# Minibinder design against FAD assembly factor SdhE

The target is FAD assembly factor SdhE from unclassified Gammaproteobacteria.

Target sequence: MTGKPNSRQLSKNRLYWRCRRGMLELDYLLQNYLHKHYESFTPADMMAFEKLLDTPDALLLEYLMGRSTSVDPVIRDVIQKVRAAITH

Starting binder sequence: NKKKFKKKKKKKKAEKKVDAILEEYLDMRREEGKRNGKDFKKPSPKDIRQLKKRLIEILLDIDEEEKN

This is the structural model for those sequences.
């Protein structure tokens, strides 16, 4: 990355700022997942993460803490990936 | 009691991991602030304690799920 920023890096930076929810738990969990996995995102991964980012903060935290489960399988899958990124 | 000792050992292991995670996370936020020209505002000790508690809970929950 000693060269110039490209459109992929600019898109990653925009997603990083969307991860800033104002709650420290959400900020960490979302930014950690993005940081570790963005370079391997498929288009489906991107769509799923963007859909997750549209989730209201209180509900998102409930999902990430394992207190509630979304009826949406796309959200369920990405929640599991975000949680798993803590250890990977 | 073996069961109690094992549970306490698991919690201590998770706590050590979260301490390392918090150090790395704060470094990452500091670097992002420098790169983007925005000041990194250090979270309060209360906010840090709450984040640590919740991350430990998630880690222990994940370990339980993987055993099943």
């Amino acid at each position: 990355m000693t060269g110039k920023p490209n459109s992929r890096q600019l898109s990653k930076n925009r997603l990083y700022w969307r991860c800033r929810r104002g709650m420290l738990e959400l900020d960490y969990l979302l930014q950690n997942y993005l940081h570790k996995h963005y370079e391997s995102f498929t288009p489906a991964d991107m769509m799923a993460f963007e859909k997750l980012l549209d989730t209201p903060d209180a509900l998102l935290l409930e999902y990430l803490m394992g207190r509630s489960t979304s009826v949406d399988p796309v959200i369920r899958d990405v929640i599991q990936k975000v949680r798993a990124a803590i250890t990977h | 009691n073996k069961k109690k000792f094992k549970k306490k050992k698991k919690k201590k292991k998770a706590e050590k991991k979260v301490d390392a995670i918090l150090e790395e996370y704060l470094d990452m936020r500091r670097e992002e602030g420098k790169r983007n020209g925005k000041d990194f505002k250090k979270p309060s000790p209360k906010d840090i304690r709450q984040l640590k508690k919740r991350l430990i809970e998630i880690l222990l929950d994940i370990d339980e799920e993987e055993k099943n």

All structures and outcomes here come from computational prediction, and none has been measured.

## 1. D47N, I48D and Q50R

Together, D47N, I48D and Q50R leave predicted binding about the same, so the starting design remains the parent sequence. All three sit in binder helix 2. Arg50 replaces a hydrogen bond to target Glu25 with a salt bridge. Position 47 still only grazes target Leu24, and position 48 loses its faint contact with that residue.

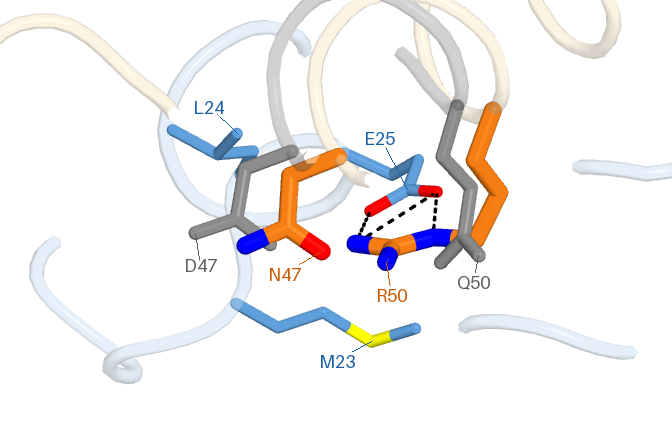
Q50R and D47N beside target Met23, Leu24 and Glu25, with old side chains in gray, new ones in orange and target residues in blue. Throughout, dashed lines are the polar contacts of just the one model drawn; the text goes by what most predictions agree on, which may be fewer bonds.

## 2. I48A, L51Q and L59G

With I48A, L51Q and L59G in helix 2, the binder is predicted to bind far worse, and the mutations are dropped. In the parent sequence, Leu51 rests against target Leu24 and Glu25, Leu59 against target Ile86 and Thr87, and Ile48 brushes target Leu24. The variant cannot be placed reliably on the target. Losing hydrophobic surface and putting a flexible glycine in a helix are both plausible causes.

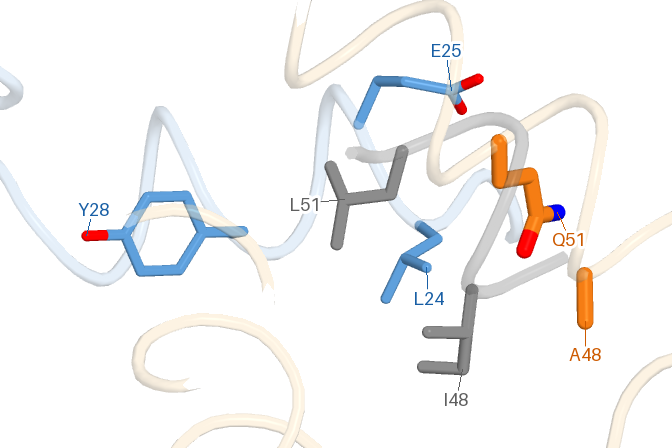
L51Q and I48A near target Leu24, Glu25 and Tyr28.

## 3. E32L

E32L, in helix 1, makes little difference to predicted binding and is not kept. Glu32 only skims target Tyr16, and leucine finds no lasting contact. Elsewhere, binder Phe40 gains packing on target Arg20, while binder Asp61 loses its salt bridge to target Arg83.

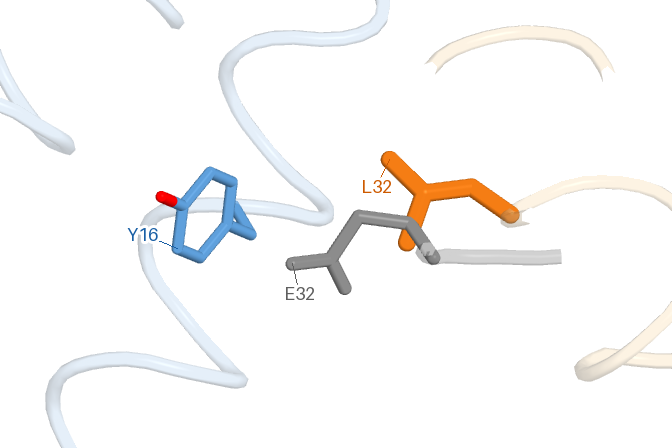
E32L with target Tyr16.

## 4. Y25W, E32S and L51S

The combination of Y25W, E32S and L51S is predicted to bind worse and is discarded. In helix 1, Trp25 extends tyrosine's contact with target Tyr28 to Leu24 and Asp27, while Ser32 makes no stable contact. In helix 2, Ser51 keeps leucine's partners and adds a hydrogen bond to target Glu25. However, binder Leu55 comes away from target Tyr28, and binder Ile58 from target Leu29 and Arg83. The new contacts may not make up for this disturbed packing.

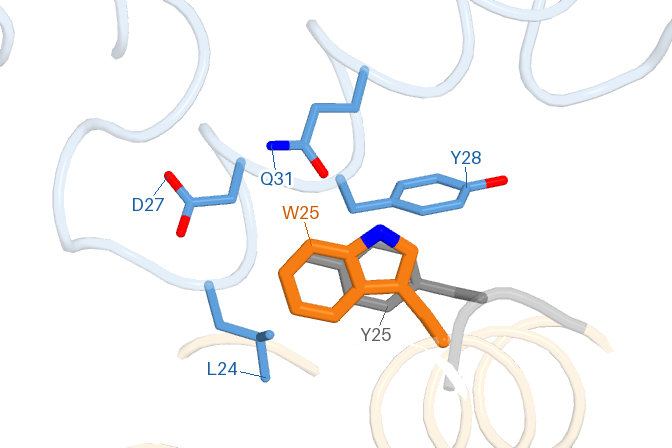
Y25W among target Leu24, Asp27, Tyr28 and Gln31.

## 5. R54K

Predicted binding holds level with R54K, and the parent sequence stays. Like arginine, lysine at this helix 2 position lies against target Glu25 and Met65 and forms a salt bridge with the glutamate. Either long, positive side chain seems able to do the job.

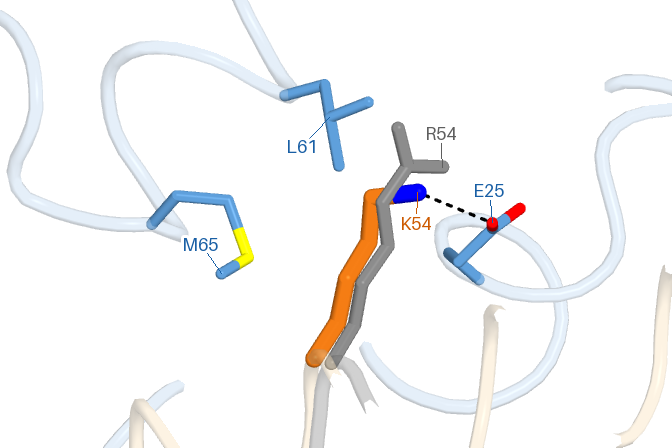
R54K with target Glu25, Leu61 and Met65.

## 6. D19K

The D19K variant is predicted to bind better and becomes the parent sequence. Neither aspartate nor lysine at this helix 1 position has a consistent target contact, although binder Arg29 now packs against target Leu24. The charge reversal may act indirectly, but the contacts give no clear explanation.

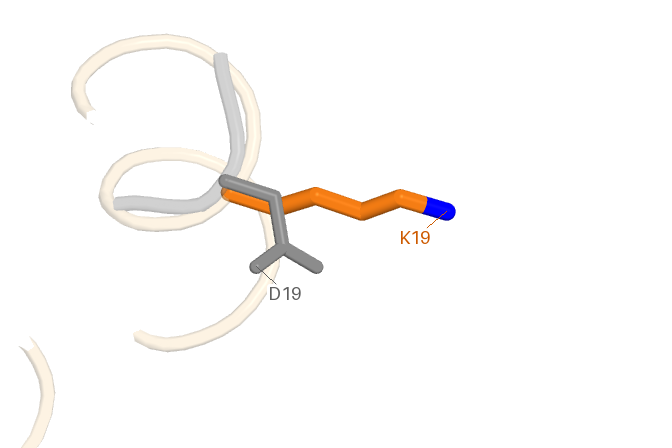
D19K, with no target residue near enough to be drawn.

## 7. Q50R

On its own, Q50R is predicted to bind better, and it is carried forward. Glutamine offers target Glu25 a hydrogen bond, whereas arginine lies along that side chain and pairs with its negative charge. The same mutation brings no net gain in step 1. The accompanying D47N and I48D may mask it there, though that parent sequence also lacks D19K.

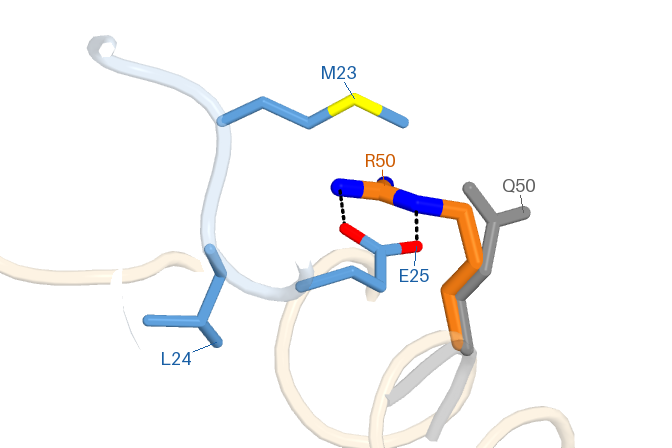
Q50R beside target Met23, Leu24 and Glu25.

## 8. I21M, D47E and E57D

Adding I21M, D47E and E57D gives a binder predicted to bind worse, so none is retained. Met21 in helix 1 keeps isoleucine's contact with target Tyr28 and also reaches Ile86. In helix 2, position 47 stays marginal, and Asp57, one carbon shorter than glutamate, no longer packs on target Met65. That loss, or binder Arg29 leaving target Leu24, could outweigh several contacts gained elsewhere, but no mutation is tested alone.

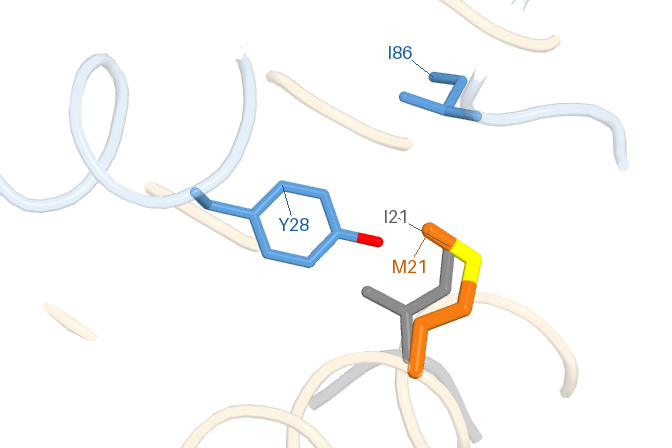
I21M with target Tyr28 and Ile86.

## 9. Y25I, D47L and I58W

Y25I, D47L and I58W together are predicted to bind far worse and are set aside. No dependable bound arrangement emerges. In the parent sequence, Tyr25 packs on target Tyr28 and hydrogen-bonds to its backbone and to target Gln31, bonds that an isoleucine side chain cannot make. Ile58 in helix 2 nestles among target Leu29, Met65, Arg83 and Ile86, where tryptophan may be too bulky. Asp47 has little contact to lose.

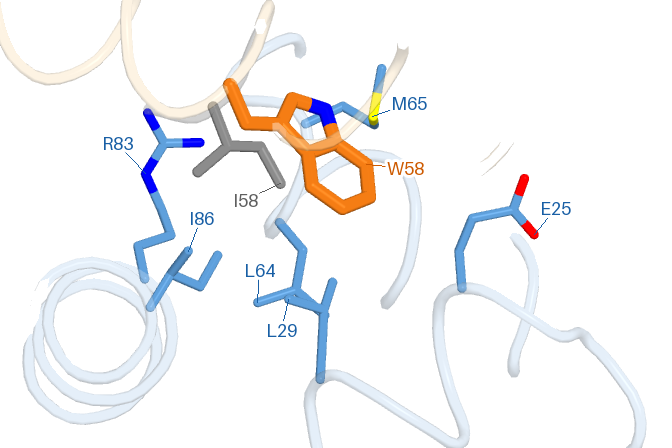
I58W amid target Leu29, Leu64, Met65, Arg83 and Ile86.

## 10. L22V, L51F and R54N

A binder carrying L22V, L51F and R54N is predicted to bind better and takes over as the parent sequence. Phe51 keeps leucine's contacts with target Leu24 and Glu25 and adds Tyr28, a suitable neighbor for an aromatic ring. Asn54 trades the salt bridge to target Glu25 for a hydrogen bond, still touches target Met65, and removes a positive charge from beside target Arg67. Binder Asp61 also pairs with target Arg83 again. Position 22 in helix 1 has no regular target contact before or after. Better packing and less repulsion may both contribute, but their shares are unknown.

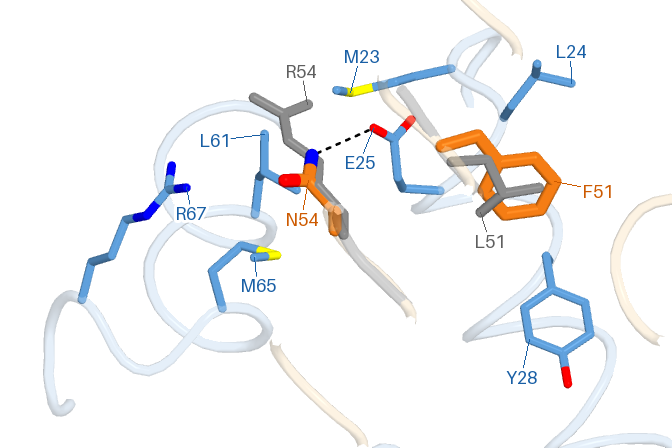
R54N and L51F with target Leu24, Glu25, Tyr28, Met65 and Arg67.

## 11. Y25D, E32V and F51L

After Y25D, E32V and F51L, the design is predicted to bind worse, and the parent sequence stands. Asp25 still touches target Tyr28 but gives up tyrosine's contacts with Asp27 and Gln31. In this parent sequence, Glu32 hydrogen-bonds to target Tyr16 and forms a salt bridge with target Arg20, and valine loses both. Leu51 falls short of target Tyr28. Since all three lose contacts, this step does not isolate the value of Phe51.

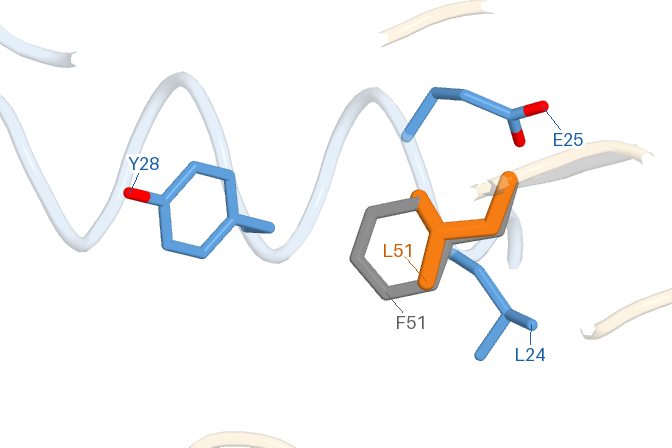
F51L beside target Leu24, Glu25 and Tyr28.

## 12. Y25F

Y25F has no appreciable effect on predicted binding and is not adopted. Phenylalanine preserves the packing on target Asp27 and Tyr28 but loses the contact with Gln31, including the hydrogen bond. This suggests that the ring matters more than the hydroxyl.

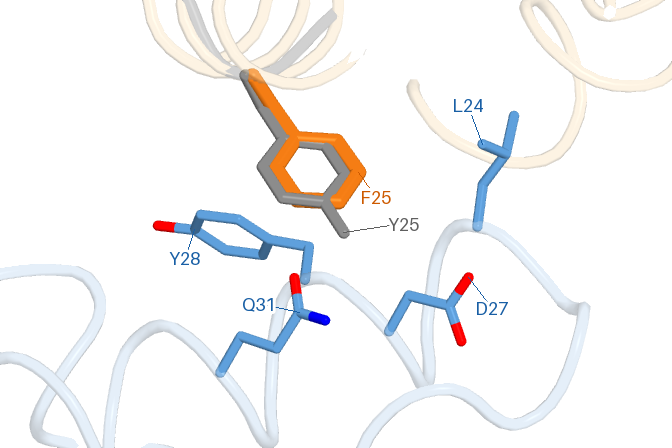
Y25F among target Leu24, Asp27, Tyr28 and Gln31.

## 13. A20I

The prediction for A20I is much like that for the parent sequence, which is retained. Neither side chain engages the target from this helix 1 position, so the extra hydrophobic bulk has no partner there. Binder Lys17 loses its contact with target Thr87 at no evident cost.

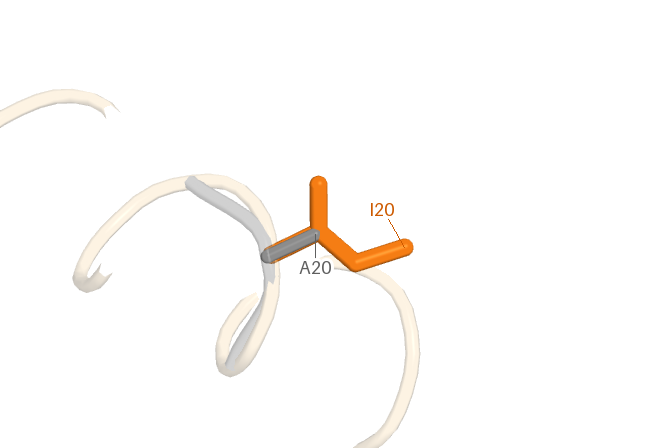
A20I, with no target residue within drawing range.

## 14. K38F

With K38F, predicted binding is essentially unchanged, and Lys38 stays. This position lies in the binder's loop, where neither lysine nor phenylalanine settles against the target. The salt bridge between binder Asp61 and target Arg83 disappears, again without a clear penalty.

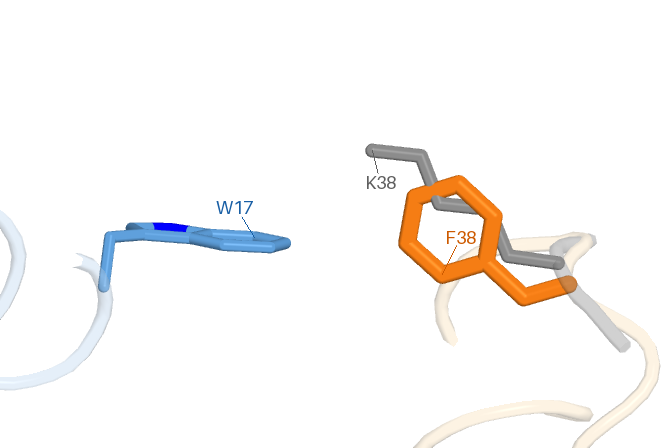
K38F with target Trp17.

## 15. I62D

I62D is predicted to bind about as well as the parent sequence and is left out. Ile62, late in helix 2, packs against target Arg83, while aspartate only brushes Arg83 and Ala84. No salt bridge forms despite the opposite charges, and the lost packing appears dispensable.

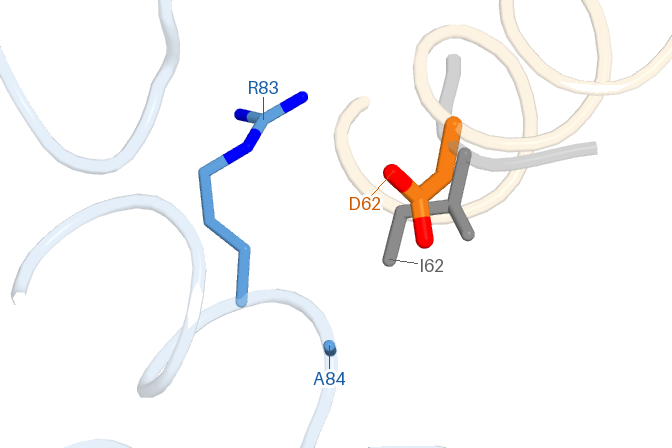
I62D near target Arg83 and Ala84.

## 16. K38R

K38R is also neutral for predicted binding and is not taken forward. Arginine keeps the loop's positive charge and, like lysine, makes no persistent target contact.

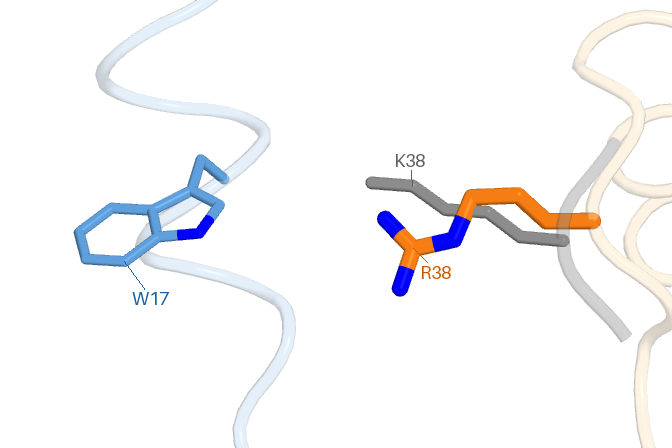
K38R with target Trp17.

## The resulting design

The best design comes from step 10 and carries D19K, L22V, Q50R, L51F and R54N. It is predicted to bind far better than the starting design, with a confidently modelled interface.

Final binder sequence: NKKKFKKKKKKKKAEKKVKAIVEEYLDMRREEGKRNGKDFKKPSPKDIRRFKKNLIEILLDIDEEEKN

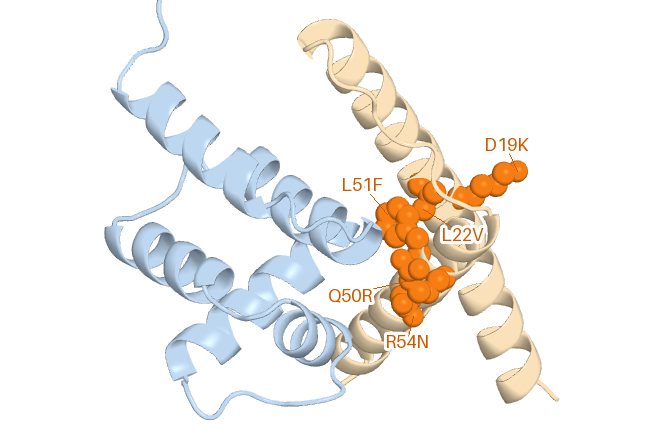
The final complex, with the target in pale blue, the binder in pale orange and side chains that differ from the start as orange spheres.

## What the target wants from a binder

The predictions favor a hydrophobic face on binder helix 2, with Phe51, Leu55, Ile58 and Leu59 covering target Leu24, Tyr28, Leu29, Met65 and Ile86. Beside it, target Glu25 suits a positive Arg50 and a polar partner at binder position 54, where neutral asparagine avoids placing like charge near target Arg67. Binder Glu57 is long enough to reach target Met65.

On helix 1, the predictions favor Ile21 and a tyrosine or phenylalanine at position 25 against target Tyr28. Binder Glu32 complements target Tyr16 and Arg20, and Lys19 helps for reasons that remain unclear. Binder positions 20, 38 and 62 tolerate the substitutions tried.

The changes to avoid are small or polar residues at binder positions 51 and 59, tryptophan at 58, a shorter side chain at 57 and loss of the ring at 25. Each appears only alongside other mutations, so these cautions are inferences from combinations predicted to bind worse.